Student: The target is a nuclear transport factor 2 family protein from Nocardia: MGATRTRELFQQHLEYWKVGDLDGLMKDFHPDAFMISGTGVIKGLDNIRDFYAYVFEKVLPADVRAGLVFDKQQYEGDAVFSEWSGPGIVYAADTMVVRDNLKWCETFAAVYATGA

The starting binder is a nanobody, numbered sequentially along its chain: EVQLVESGGGLVQPGGSLRLSCAASGFLFRFGVLAWFRQAPGKEREFVAESKWNQPPKYGASVVGRFTMSRDDSKNTVYLQMNSLRAEDTAVYYCAAGDPFFALGDYDYWGQGTLVTVSS

The predicted pose of the binder on its target:
Amino acid sequence: MGATRTRELFQQHLEYWKVGDLDGLMKDFHPDAFMISGTGVIKGLDNIRDFYAYVFEKVLPADVRAGLVFDKQQYEGDAVFSEWSGPGIVYAADTMVVRDNLKWCETFAAVYATGA
Amino acid sequence: EVQLVESGGGLVQPGGSLRLSCAASGFLFRFGVLAWFRQAPGKEREFVAESKWNQPPKYGASVVGRFTMSRDDSKNTVYLQMNSLRAEDTAVYYCAAGDPFFALGDYDYWGQGTLVTVSS
């Protein structure tokens, strides 16, 4: 497993996010993959795909993705913690955990910029 | 398309029952936090119930034990079963959803509301 595979998977994951390649993004997800956030648990590849489609449509359209900044990534074994920001997003953090050389678990939280 | 559409409001006598429905877009139903709020004339909006996917519903103190929130996955619809209705339950009832990505945010999506009147 190790940090090399984790880095490979997460860097590829970020690249697909950046360009909005949903088919690429869904590559190398574990069949038992799930995502956790404050809104609950998203379980199953079809649900994860549909959630990412929503993100690309409503949260990270192409103009927002062009402005994304990935500030920090910290790796430990099969896990990575990532901080990022962008237009309308003050702070976001993800954790991804690899299992069986595949993307298995992702957690995320984001703080939306509000007007003053 | 993002939509929340309530139905089922009406006139009912005290002690009666009514079931409200909220049809949601698939992504709000599957990924969002779905909730019911109500607002009586001259009062602030009040939390009634909340459903997260694969979690038990939560209820406001004024309705716990009388109202039940449930889901029909085949129709992307949540329901509010209101039993033992009282005059103070008279309000416009709103379906609302939290943004699935911004978990710390407000409810970002709201339906138009459905009126429930509890009157003799």

Tutor: Every structure and binding effect here is computed, not measured.

Student: The first candidate edits the binder's phenylalanine 27 to histidine, arginine 30 to proline and phenylalanine 102 to valine. Does that weaken or strengthen association?

Tutor: It weakens it, by prediction. The edits remove aromatic bulk and positive charge from the CDR1 and CDR3 loops. Neither design has a reliable pose, so contacts cannot say why. The starting design remains the incumbent.

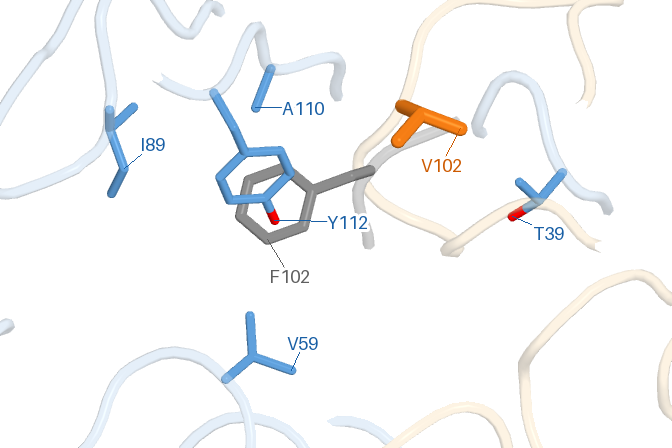
Phenylalanine 102 to valine near target Val59, Ala110 and Tyr112, with the old side chain gray, the new one orange and target residues blue. In every panel, a dashed line is a polar contact in that particular model; some don't hold up in repeat predictions, and the text doesn't count them.

Student: Do aspartate 99 to leucine and alanine 103 to serine favour or disfavour binding?

Tutor: They disfavour predicted binding and are dropped. CDR3 trades a charge for a hydrophobic group and gains a hydroxyl, but its placement is still too uncertain to explain the loss.

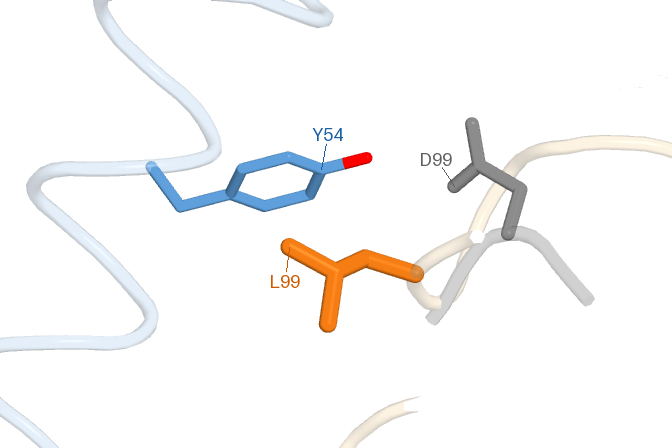
Aspartate 99 to leucine, with target Tyr54.

Student: Any binding penalty from proline 100 to glycine with phenylalanine 101 to lysine?

Tutor: None is predicted, and no bonus either. A pose does emerge: Gly100 grazes target Thr39 and Tyr54, while Lys101 rests against target Tyr112 and hydrogen-bonds to it through the backbone. That is not enough to displace the incumbent.

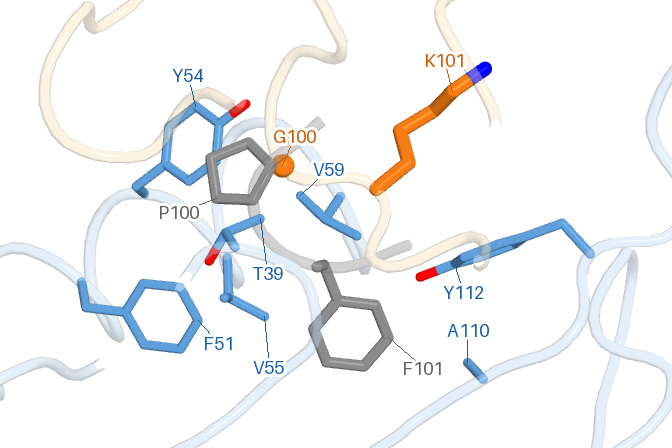
Phenylalanine 101 to lysine and proline 100 to glycine, near target Thr39, Tyr54 and Tyr112.

Student: How do arginine 30 to lysine, phenylalanine 31 to tyrosine and proline 100 to glycine affect the thermodynamic favourability of binding?

Tutor: It goes down in the model, so the incumbent stays. The CDR1 edits are conservative, and glycine loosens the CDR3 backbone, but without a dependable pose the cause is unclear.

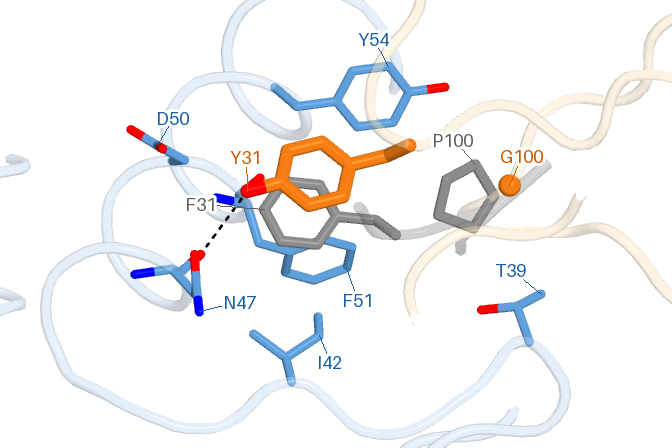
Phenylalanine 31 to tyrosine and proline 100 to glycine, near target Asp50, Phe51 and Tyr54.

Student: Claim: a candidate with valine 33 to alanine, phenylalanine 101 to glycine and aspartate 106 to glutamate binds about as well as the incumbent. True or false?

Tutor: False; it is predicted to bind better, and all three edits carry forward. Where placement was uncertain, Ala33 in CDR1 now packs against Thr39 in a target loop. The backbone of Gly101 hydrogen-bonds to that threonine and to the backbone of Ala110 in a target strand. Glu106 finds no lasting partner. Smaller side chains may let the binder approach more closely, though no edit is tested alone.

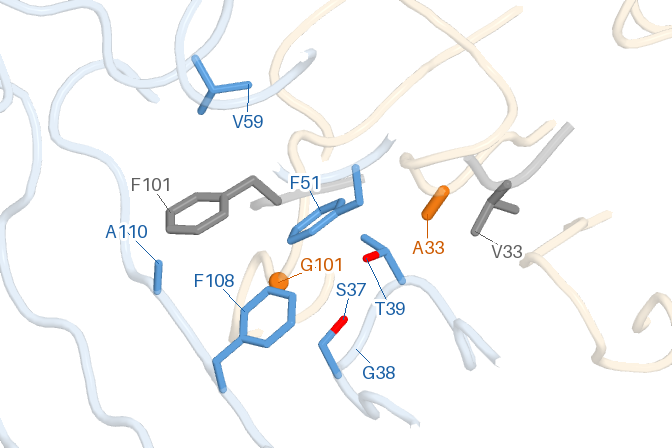
Phenylalanine 101 to glycine and valine 33 to alanine, near target Thr39, Phe51 and Ala110.

Student: Do arginine 30 to threonine, proline 100 to serine and glycine 101 to glutamine weaken or strengthen association?

Tutor: They weaken predicted association greatly and are discarded. In the incumbent, Arg30 forms a salt bridge with target Asp50, Pro100 lies against the target's helical Phe51, Tyr54 and Val59, and Gly101 makes its backbone bonds. The candidate has no credible pose. Threonine cannot supply the charge, and serine lacks proline's nonpolar ring, so either loss could contribute.

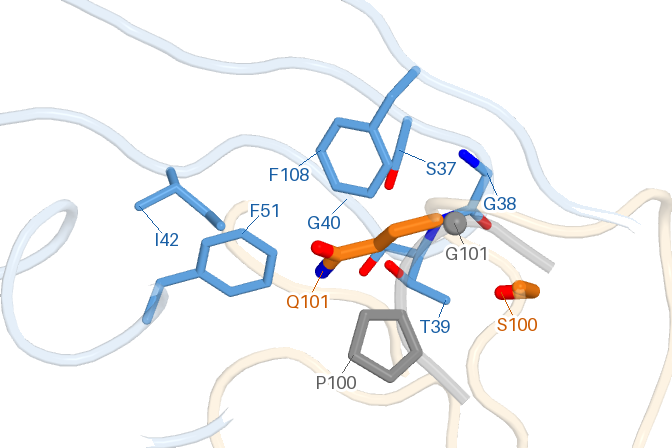
Proline 100 to serine and glycine 101 to glutamine, overlaid on the earlier pose near target Thr39 and Phe51.

Student: Comment on whether aspartate 99 to valine with alanine 103 to glycine favours binding.

Tutor: It disfavours binding in the prediction, and the incumbent holds. Asp99 packs against target Tyr112, and Ala103 pairs backbones with target Ala110, but the edited binder has no settled position. Glycine can make the same backbone bond, so added flexibility or the lost aspartate may be responsible.

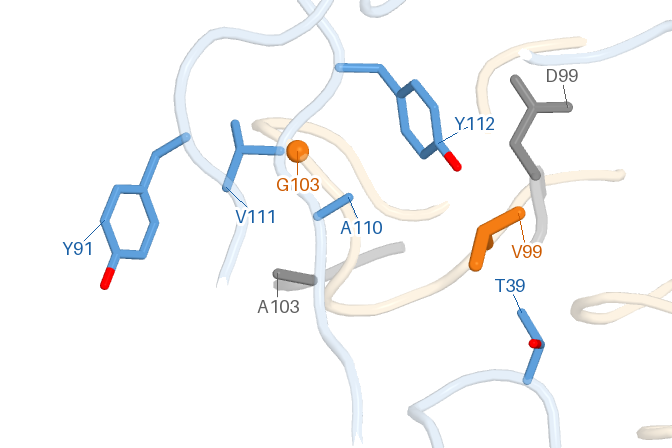
Aspartate 99 to valine and alanine 103 to glycine, overlaid on the earlier pose near target Ala110 and Tyr112.

Student: Any penalty from leucine 28 to glutamate, tryptophan 53 to valine and leucine 104 to valine?

Tutor: None; the prediction is a bonus, making this the incumbent. In CDR2, Trp53 lay against target Ile42 and Asn47 and paired backbones with target Val41. Val53 keeps that pairing, extends it to target Thr39, and packs on target Gly40 and Val41. Valine favours extended backbones, which may suit this strand edge. Val104 reaches target Ala110, whereas leucine had no steady partner. Glu28 keeps leucine's packing on target Tyr54 but loses its backbone bond.

Elsewhere, binder Phe31 gains a backbone bond to target Thr39, while Asp99 and Pro100 give up contacts with target Tyr112, and Pro100 leaves target Val59. The credit belongs to the set.

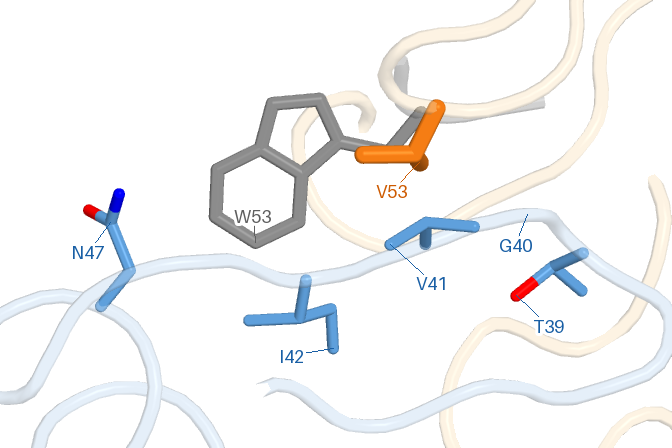
Tryptophan 53 to valine, near target Thr39, Gly40, Val41 and Ile42.

Student: What happens to the favourability of binding with arginine 30 to phenylalanine, phenylalanine 31 to methionine and valine 53 to phenylalanine?

Tutor: Its computed value falls steeply, so none is kept. No trustworthy pose remains. The edits remove Arg30's salt bridge to target Asp50 and the Phe31 ring that sits against target Phe51 and Tyr54. They also replace the valine pairing with target Thr39 and Val41, though bulk there is a doubtful explanation, since tryptophan fitted earlier.

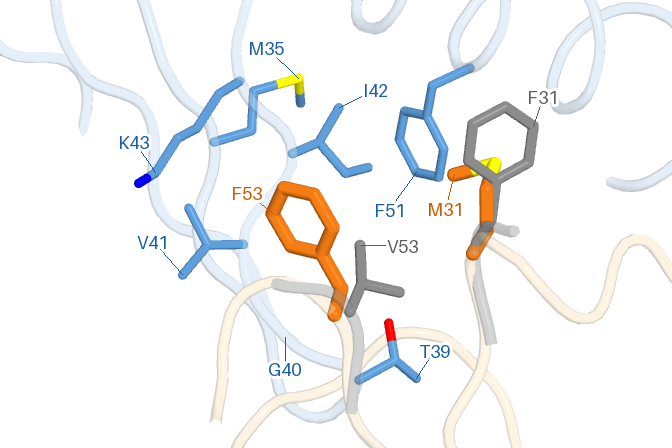
Phenylalanine 31 to methionine and valine 53 to phenylalanine, overlaid on the earlier pose near target Val41, Ile42 and Phe51.

Student: Claim: glutamate 28 to tyrosine, phenylalanine 31 to methionine and glycine 32 to histidine leave binding about equal. True or false?

Tutor: False; predicted binding is far worse, and the incumbent stands. Its Glu28 and Phe31 both lean on target Tyr54, and Gly32 brushes target Thr39. The candidate cannot be placed with confidence. Flexible methionine may be a poor substitute for a ring among aromatics, or histidine may crowd the target loop.

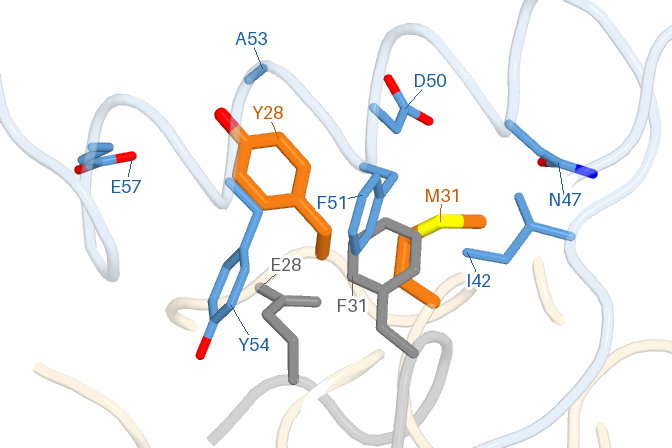
Phenylalanine 31 to methionine and glutamate 28 to tyrosine, near target Asp50, Phe51 and Tyr54.

Student: Do glutamate 28 to lysine, lysine 52 to proline and aspartate 99 to leucine weaken or strengthen association?

Tutor: They weaken it in the model and are set aside. Lys28 loses glutamate's contact with target Tyr54. In CDR2, Lys52 lies along target Gly38 and Thr39 and hydrogen-bonds to the Gly38 backbone; proline, which has no donor, only skims the loop. Leu99, like aspartate, makes slight contact. Gains elsewhere, including a bond from Arg30 to target Asn47, apparently fail to compensate.

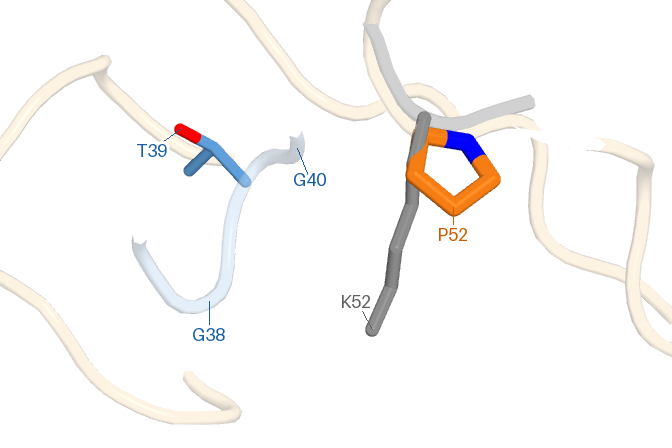
Lysine 52 to proline, beside target Gly38, Thr39 and Gly40.

Student: Do aspartate 99 to asparagine and glycine 101 to leucine favour or disfavour binding?

Tutor: They do neither, by prediction, so the incumbent is unchanged. Asn99 grazes target Thr39, much as aspartate does. Gly101 now only brushes the target, whereas leucine packs against target Val59, Leu60 and Phe108. There is evidently room for a side chain, but the contacts do not explain why filling it brings no net gain.

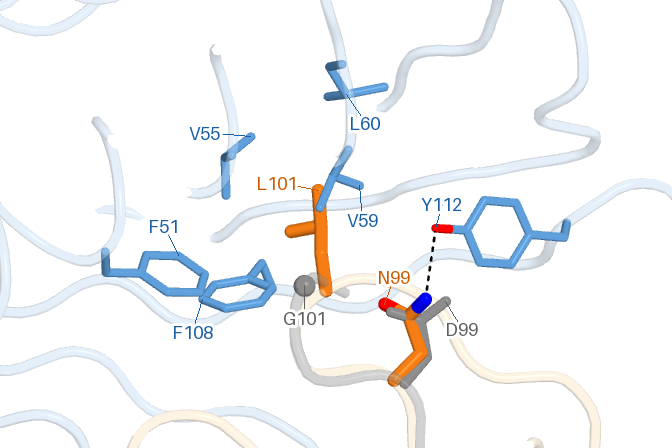
Glycine 101 to leucine and aspartate 99 to asparagine, near target Val59, Leu60 and Phe108.

Student: Any penalty from arginine 30 to asparagine, phenylalanine 31 to tyrosine and phenylalanine 102 to methionine?

Tutor: Yes, a large predicted penalty, which rules the candidate out. The incumbent's Phe102 nestles among target Val55, Leu60, Trp84, Phe108, Ala110 and Tyr112, a hydrophobic pocket that methionine may fill less well. Asn30 forfeits the salt bridge to target Asp50, and Tyr31 adds a hydroxyl to the ring beside target Phe51. With no firm pose left, these effects cannot be separated.

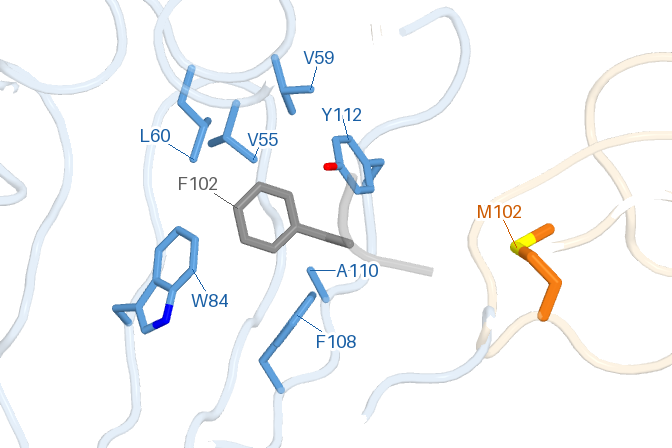
Phenylalanine 102 to methionine, overlaid on the earlier pose near target Leu60, Trp84 and Phe108.

Student: How is favourability affected by phenylalanine 31 to tyrosine, valine 53 to alanine and proline 100 to lysine?

Tutor: It is predicted to go down, so the incumbent remains. Tyr31 keeps phenylalanine's contacts and adds a hydrogen bond to the backbone of target Asp50. Ala53 retains the backbone pairing but loses valine's packing on target Gly40 and Val41. Lys100 touches target Tyr112, where proline touches target Tyr54. The lost packing may outweigh the new bond.

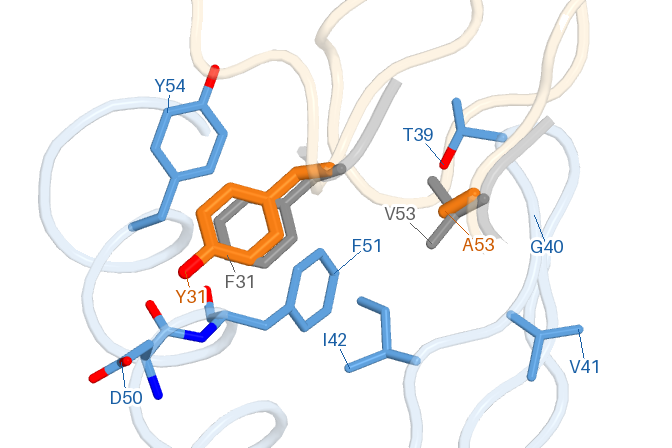
Phenylalanine 31 to tyrosine and valine 53 to alanine, near target Val41, Asp50 and Tyr54.

Student: Claim: glycine 32 to serine with alanine 103 to threonine binds about as well as the incumbent. True or false?

Tutor: False; modelled binding is better, and both edits are adopted. Ser32 brushes target Thr39 just as glycine did. Ala103 made only glancing contacts, but threonine packs on target Val111 and hydrogen-bonds to the backbone of target Tyr112. Its methyl and hydroxyl plausibly suit a strand offering both nonpolar surface and backbone partners.

Nearby, Val104 pairs backbones with target Ala110, Asp99 meets target Tyr54 and Pro100 meets target Thr39, while Phe102 leaves target Tyr112. The contacts point to threonine, though serine may contribute.

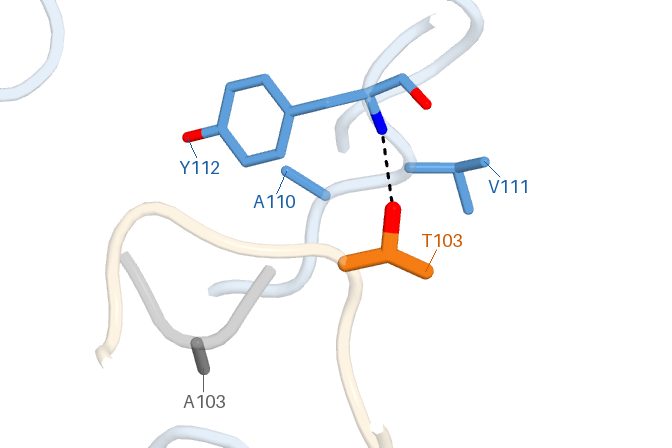
Alanine 103 to threonine, with the old binder overlaid on the new pose beside target Ala110, Val111 and Tyr112.

Student: Do glutamine 55 to leucine, threonine 103 to valine and valine 104 to methionine weaken or strengthen association?

Tutor: They weaken predicted association and are not kept. Leu55 in CDR2 packs on target Val41, which glutamine only grazes. However, Val103 has threonine's shape without its hydroxyl, and loses both the bond to target Tyr112 and the packing on target Val111. Met104 loses the pairing with target Ala110 and the packing on target Ala109. Phe102 regains target Tyr112, but Phe31 slips off target Tyr54 and Pro100 off target Thr39. A looser hold on the strand probably contributes.

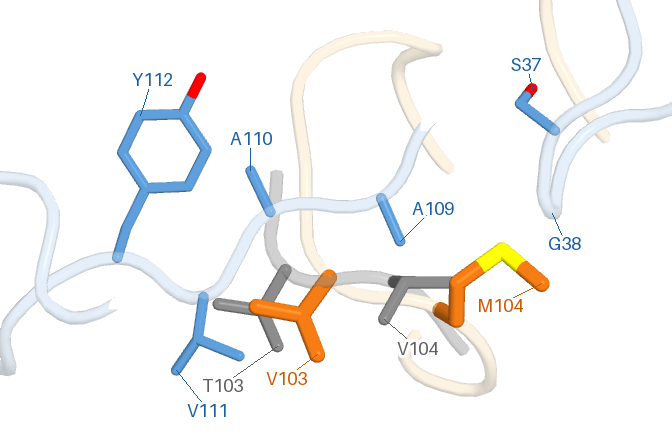
Threonine 103 to valine and valine 104 to methionine, along target Ala109 to Tyr112.

Student: Which design is best overall?

Tutor: The incumbent, which carries Glu28, Ser32, Ala33, Val53, Gly101, Thr103, Val104 and Glu106. It is predicted to bind far better than the start, with moderate confidence in the interface.

Its sequence is: EVQLVESGGGLVQPGGSLRLSCAASGFEFRFSALAWFRQAPGKEREFVAESKVNQPPKYGASVVGRFTMSRDDSKNTVYLQMNSLRAEDTAVYYCAAGDPGFTVGEYDYWGQGTLVTVSS

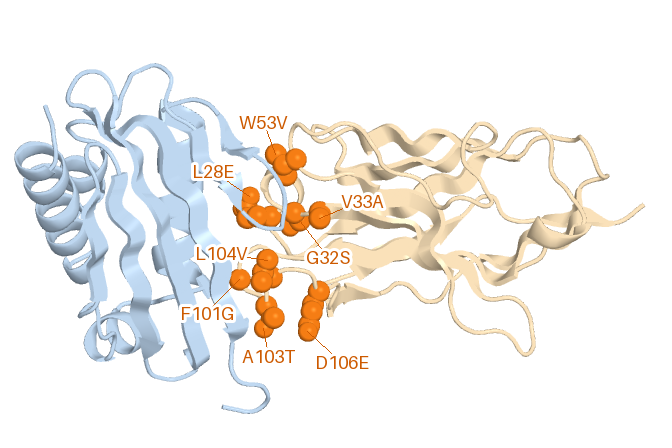
The final complex, with the target pale blue, the binder pale orange and side chains that differ from the start as orange spheres.

Student: What does this target want from a binder?

Tutor: The predictions favour a hold on three regions. At the target's helix, they favour binder Arg30 for a salt bridge to Asp50, and aromatic Phe31 against Phe51 and Tyr54. Binder Glu28 and Asp99 also meet that tyrosine, and the nonpolar ring of Pro100 lies against target Phe51.

Along target Gly38 to Val41, they favour a small Ala33, a hydrogen-bond donor in Lys52, and branched Val53 pairing backbones, with binder Asn54 bonding to the target backbone. Along target Ala109 to Tyr112, they favour Thr103 with its hydroxyl and compact Val104. Binder Phe102 seems worth keeping, though its pocket contacts come from an earlier incumbent and are less certain in the final pose.

The predictions argue against replacing Arg30 or Phe31, putting proline at 52, or putting hydrophobic residues at 99. Since edits always come in groups, each of these preferences is an inference.